Mutating a nanobody against a Microbacterium ester cyclase

A tryptophan on a helix near the N-terminus was the most distinctive residue of the site on the target, an ester cyclase from Microbacterium. Its broad ring lay against a 121-residue nanobody, the binder. Every statement about binding here was inferred from computed structures, and neither the structures nor the outcomes came from measurement.

Target sequence: MDPWEMHAWYAEYLEACNRHDLDAIRSFVDPDVRRAHLPGGIDAWMTGVVEVLDAFPDWQVRRIQLVAEDDRIAAHVRASGTHTGAFRGIRPTRRHVNVAEFSFLRLAGGRIAEFAGTTDHAALLAQLSD

Starting nanobody: EVKLVESGGGLVQPGGSLRLSCAASGRKISTFTLGWYRQTPGKQRDLVAGIDTEGETVYGDSVKGRFTISRDNTKNTVYLQMNSLKPEDTAVYYCAAPVYRARRGKIEYYWGQGTQVTVSS

Backbone model:
């Protein structure tokens, strides 16, 4: 998959994420995916997805910038949702949040094999406090 | 099903301009990546310019600064403005959409029929 084809891959990945289609999301991820500073594997990945969707059932991710080179993607996205479930020990606030996320991905066989990412937690917590 | 139809090719003098159009149907162009590719006889198709779902663009080195890709979501159409045309730009130009098919685990291309661009004195 060349870098331009990875733009097309990422668009379909985000579409699956934005439909909240757990089976489709699973198909984009290597069962043995490695994550920087987080538990690896597909079960841990999907647990993280479910935790976010339980807390923010209207969660949506909009791509801002994408850089693809060789087998790697660097992505800048904005994620948003309404806080209607418990999240990280914070009871539902019904506040709307909009935060930046940055990630580096490595693809193998059309699946995420490695992932390192960060969310602006300081911005998220500030938005839940308002 | 995505269908792509190119138009706007023709004969032009060196230094001239042409604007190619790619009308898409079956899917909104805001939901997939589109590009212009070109092929000369005996060579592979090369990506000339691409525009993704968020409007981010890429250009081949030989056309940077001369060609501009753009899109009109209301007409579901992608354009290639070609300025300062050279004899080396003579080729069949194709509109194409690479689409990742998760169930098949691969990129599938939807191709237009192609439109000839000829740059000659």
């Amino acid at each position: 998959m060349d870098p331009w084809e990875m733009h097309a891959w990422y668009a379909e990945y985000l579409e699956a994420c934005n439909r909240h289609d757990l089976d489709a999301i699973r198909s984009f991820v290597d069962p043995d995916v490695r994550r920087a500073h987080l538990p690896g594997g597909i079960d841990a990945w999907m647990t993280g997805v479910v935790e976010v969707l339980d807390a923010f059932p209207d969660w949506q991710v909009r791509r801002i910038q994408l850089v693809a080179e060789d087998d790697r993607i660097a992505a800048h996205v904005r994620a948003s949702g309404t806080h209607t479930g418990a999240f990280r020990g914070i009871r539902p606030t019904r506040r709307h949040v909009n935060v930046a996320e940055f990630s580096f991905l490595r693809l193998a066989g059309g699946r995420i094999a490695e992932f390192a990412g960060t969310t602006d937690h300081a911005a998220l917590l500030a938005q839940l406090s308002d | 099903e995505v269908k792509l139809v190119e138009s706007g090719g023709g004969l032009v003098q060196p230094g001239g301009s042409l604007r190619l159009s790619c009308a898409a149907s079956g899917r909104k162009i805001s939901t997939f990546t589109l590009g212009w590719y070109r092929q000369t006889p005996g060579k592979q198709r090369d990506l000339v310019a691409g525009i993704d779902t968020e409007g981010e663009t890429v250009y081949g080195d030989s056309v940077k600064g001369r060609f501009t890709i753009s899109r009109d979501n209301t007409k579901n159409t992608v354009y290639l403005q070609m300025n300062s045309l050279k004899p080396e730009d003579t080729a069949v130009y194709y509109c194409a959409a690479p689409v990742y098919r998760a169930r098949r685990g691969k990129i599938e291309y939807y191709w237009g029929q192609g439109t000839q661009v000829t740059v000659s004195s």

Residues are numbered sequentially along each chain, not by an antibody scheme. At the start, the tryptophan, target W4, was surrounded by binder T33 in CDR1, L47 in the framework, and D52 and V58 in CDR2. Binder D52 also formed a hydrogen bond with target H7 and a salt bridge with target R63, while binder R27 paired with target E12. In CDR3, Y100 lay among target M1, W9, E12, F28 and G110, and binder I107 and Y109 met target E5. Each candidate carried one mutation and was compared with the template, the best design up to that point.

1. With I51W in place in CDR2, the target was predicted to be engaged far worse than by the template. The isoleucine had only grazed target W4, and the much larger tryptophan did no more. Elsewhere, binder V99 gained contact with target E12, while binder Y100 lost contact with target M1. These small shifts did not readily explain so large a drop.

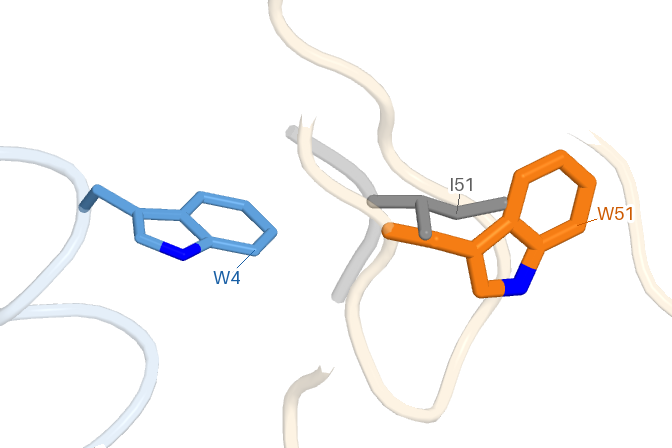
Binder mutation I51W is shown beside target W4, with the old side chain in gray, the new one in orange and the target in blue. These views use one predicted model apiece and draw its polar contacts as dashes; only those that persist from model to model count as bonds in the text.

2. After Y100F in CDR3, the binder showed a predicted loss in affinity relative to the template. Phenylalanine still rested against target W9, E12, F28 and G110, and binder V99 picked up target E12. Without the tyrosine hydroxyl, however, the hydrogen bond to the backbone of target G110 disappeared, as did the contact with target M1. Either loss could have contributed, and this candidate could not separate them.

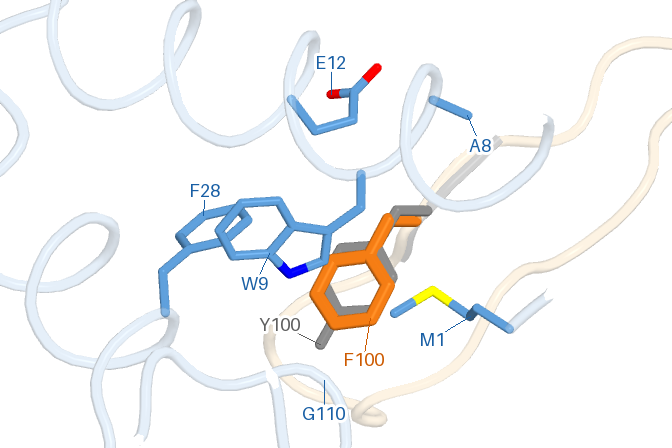
Binder mutation Y100F is shown with target M1, A8, W9, E12, F28 and G110.

3. The thing to know about Y100R was that it greatly weakened the modelled interaction with the target. The tyrosine had occupied a well-defined place, whereas the arginine version could not be positioned reliably. A positive charge might seem a match for target E12, but a flexible, charged chain was probably a poor substitute for a ring beside target W9 and F28.

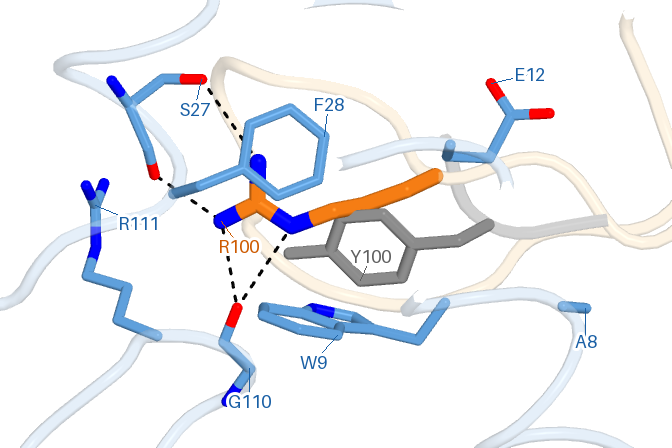
Binder mutation Y100R is shown with target residues including W9, E12, S27, F28, G110 and R111.

4. With Y100T in place, computed engagement of the target was far poorer than with the template. No dependable binding geometry emerged, so there were no new contacts to interpret. Threonine has a hydroxyl, as tyrosine does, but holds it close to the backbone. It was probably too short to reach target G110 or to cover the surface that the ring had covered.

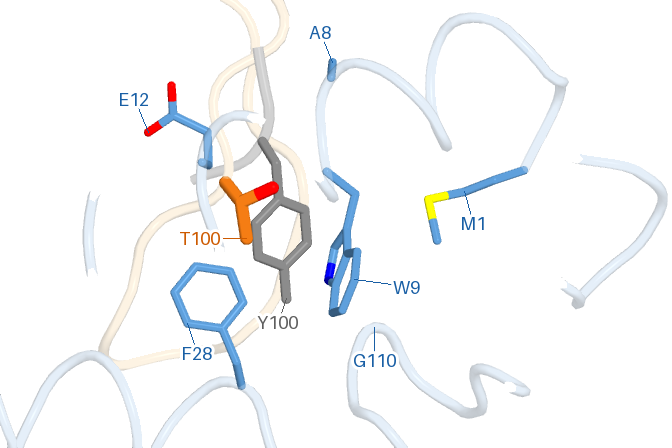
Binder mutation Y100T is shown with target M1, A8, W9, E12, F28 and G110.

5. After Y100L, the binder showed a large loss in predicted affinity relative to the template, and its placement on the target became uncertain. Leucine is hydrophobic, but lacks the flat face that tyrosine had presented near target W9 and F28. Hydrophobic character alone therefore seemed insufficient at this position.

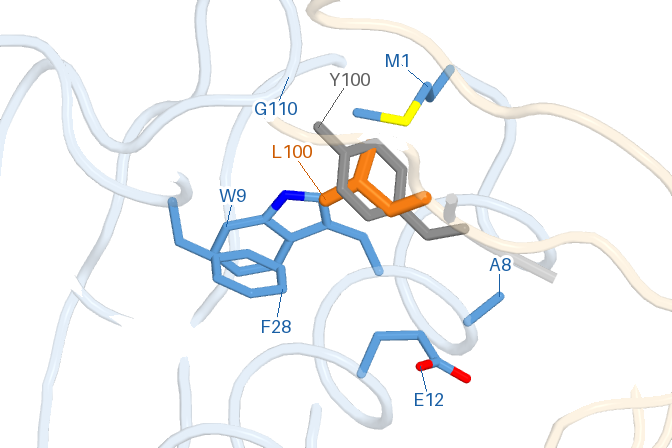
Target M1, A8, W9, E12, F28 and G110 are drawn around binder mutation Y100L.

6. The main point about T53Y in CDR2 was that it weakened the predicted interaction. The threonine had just brushed target A11, whereas the tyrosine lay against both A11 and R63. Binder E54 also gained a salt bridge with target R62, but binder Y100 lost target M1. The local gains may have come at the expense of the fit in CDR3, a reminder that added contacts need not improve a design.

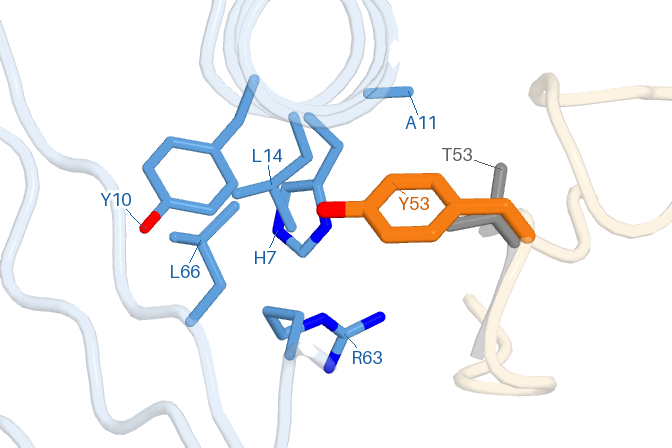
Binder mutation T53Y is shown with target H7, Y10, A11, L14, R63 and L66.

7. With Y100I in place, the target was expected to be engaged far worse than by the template. The prediction gave no trustworthy arrangement of the complex to compare with the tyrosine's contacts. Isoleucine, which branches close to the backbone, fared as leucine had, supporting the inference that this patch of the target favored an aromatic ring.

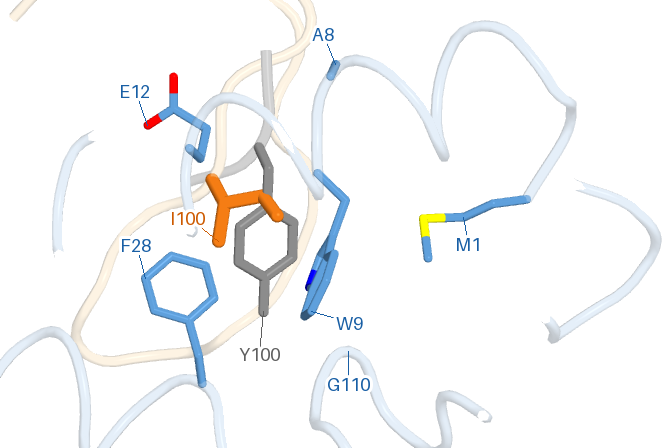
Binder mutation Y100I is shown with target M1, A8, W9, E12, F28 and G110.

8. After V99P in CDR3, computed affinity fell far below that of the template. The valine had made only marginal contact with target E12, yet the proline version could not be placed with any certainty. Proline restricts the backbone and removes its amide hydrogen, so it may have distorted the loop that presented the neighboring Y100.

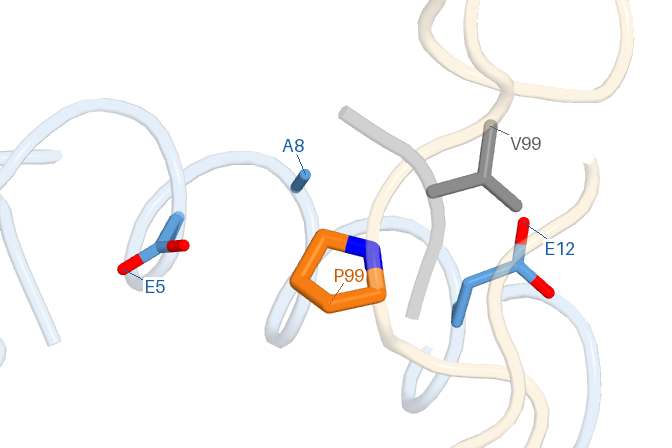
Binder mutation V99P is shown with target E5, A8 and E12.

9. The thing to know about Y100W was that it left the predicted strength of the interaction about the same. Like tyrosine, tryptophan touched target M1, W9, E12, F28 and G110, and binder V99 gained target E12. The hydrogen bond to target G110 was gone, so that bond appeared dispensable given a large enough ring. Retaining target M1 may have been what distinguished tryptophan from phenylalanine. The template kept Y100.

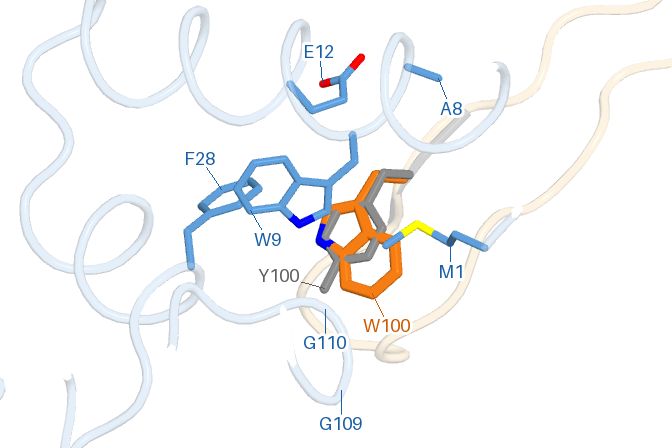
Binder mutation Y100W is shown with target M1, A8, W9, E12, F28, G109 and G110.

10. With G50Y in place in CDR2, the target was modelled as being engaged about as well as by the template. The glycine had scarcely reached target W4, and the tyrosine pressed against it. Binder Y37 also gained contact with W4, binder T33 hydrogen-bonded to it, and binder T31 met target E15. In exchange, binder D52 and V58 lost their packing with W4, and D52 lost its hydrogen bond to target H7. Gains and losses apparently cancelled, and the mutation was not kept.

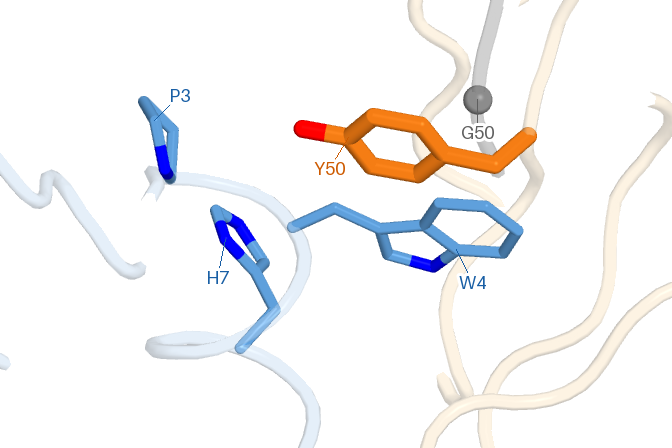
Binder mutation G50Y is shown with target P3, W4 and H7.

11. After E56T in CDR2, the binder showed a predicted gain in affinity over the template. The glutamate had hydrogen-bonded to the backbone of target L66, and the threonine bonded to target R63 instead. Binder D52 and E54 already lay against that arginine, so a short, neutral partner may have engaged it without crowding more negative charge into the loop. This candidate became the template.

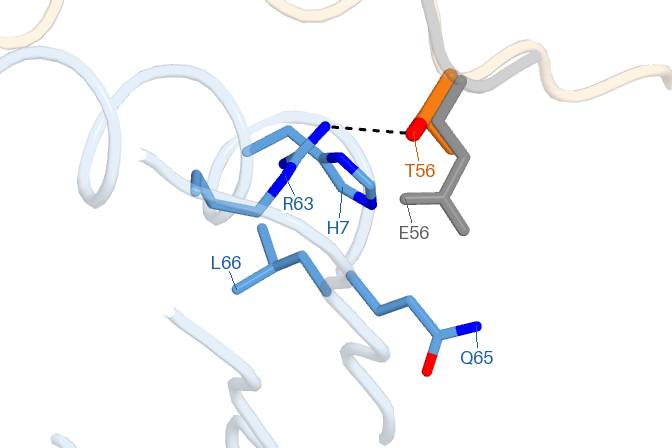
Binder mutation E56T is shown with target H7, R63, Q65 and L66.

12. What mattered about P98L in CDR3 was that it strengthened the computed interaction beyond that of the E56T template. The proline had rested on target A8, whereas the leucine lay against target E5. The backbone of binder L34 gained a hydrogen bond to target W4, while binder Y100 gave up its packing with target G110. Replacing the rigid proline may have let the nanobody settle more favorably on the helix. The mutation was carried forward with E56T.

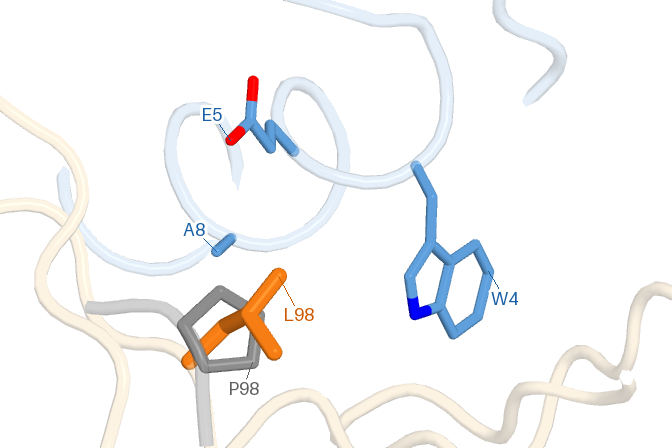
Binder mutation P98L is shown with target W4, E5 and A8.

13. With A102L in place in CDR3, predicted engagement of the target was about equal to that of the new template. The alanine had touched target F28, and the leucine extended this to target A24 and S27. The wider contact brought no clear benefit, suggesting that a small side chain was already adequate here. The template kept A102.

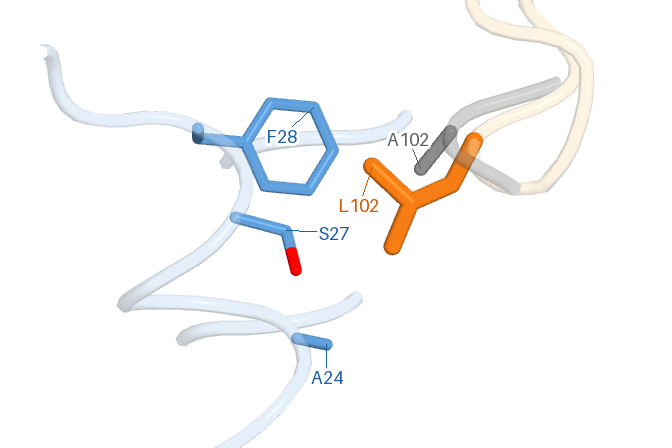
Binder mutation A102L is shown with target A24, S27 and F28.

14. After G35D in CDR1, the binder showed a large loss in modelled affinity relative to the template. The glycine had hardly touched target W4, and the aspartate hydrogen-bonded to it. Target E12 gained a salt bridge from binder R27 and a hydrogen bond from the backbone of binder Y100, which also bonded to the backbone of target S27. However, W4 lost its bond to binder L34 and its packing with binder L47, and target H7 lost its bond to binder D52. A charged group beside the largely nonpolar tryptophan probably cost more than the new polar contacts returned.

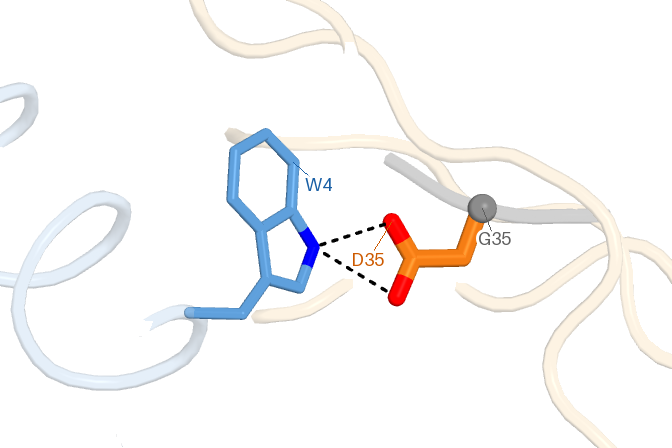
Binder mutation G35D is shown beside target W4, with the old binder laid onto the new pose.

15. The thing to know about L34N in CDR1 was that it left predicted binding essentially unchanged. Leucine and asparagine both hydrogen-bonded to target W4 through the binder's backbone, which likely explained why such different side chains fared alike. The template kept L34.

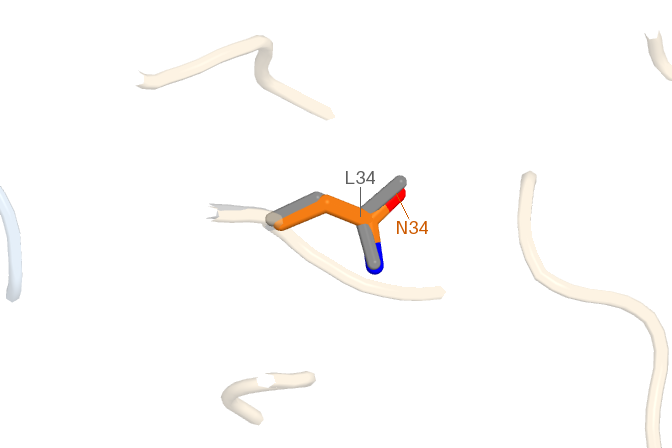
Binder mutation L34N is shown with no target residue near enough to be drawn.

The best design overall was candidate 12, which carried E56T and P98L. It was predicted to bind far better than the starting nanobody, and its interface was modelled with confidence.

Final nanobody: EVKLVESGGGLVQPGGSLRLSCAASGRKISTFTLGWYRQTPGKQRDLVAGIDTEGTTVYGDSVKGRFTISRDNTKNTVYLQMNSLKPEDTAVYYCAALVYRARRGKIEYYWGQGTQVTVSS

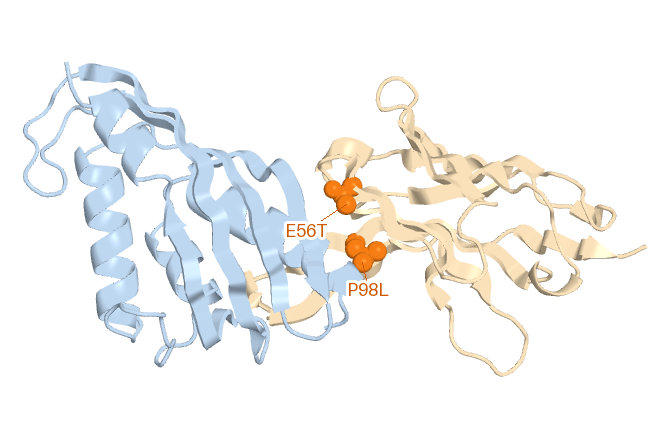
The whole final complex is shown with the target in pale blue, the binder in pale orange and the side chains introduced by E56T and P98L as orange spheres.

Taken together, the predictions favored a binder that enclosed target W4 with T33, L47, D52 and V58 and offered it a backbone hydrogen bond from position 34, where leucine or asparagine served. They favored a large aromatic side chain at binder position 100, either tyrosine or tryptophan, spanning target M1, W9, E12 and F28. Around target R63, the preferred arrangement combined the salt bridge from binder D52, which also bonded to target H7, with a short, neutral threonine at position 56. At target E5, it combined leucine at binder position 98 with I107 and Y109.

The predictions disfavored a smaller ring at binder position 100, and every nonaromatic replacement tried there fared far worse. They also argued against proline at 99, aspartate at 35, tryptophan at 51 and tyrosine at 53. Added bulk at binder positions 50 and 102 was tolerated, but brought no predicted advantage.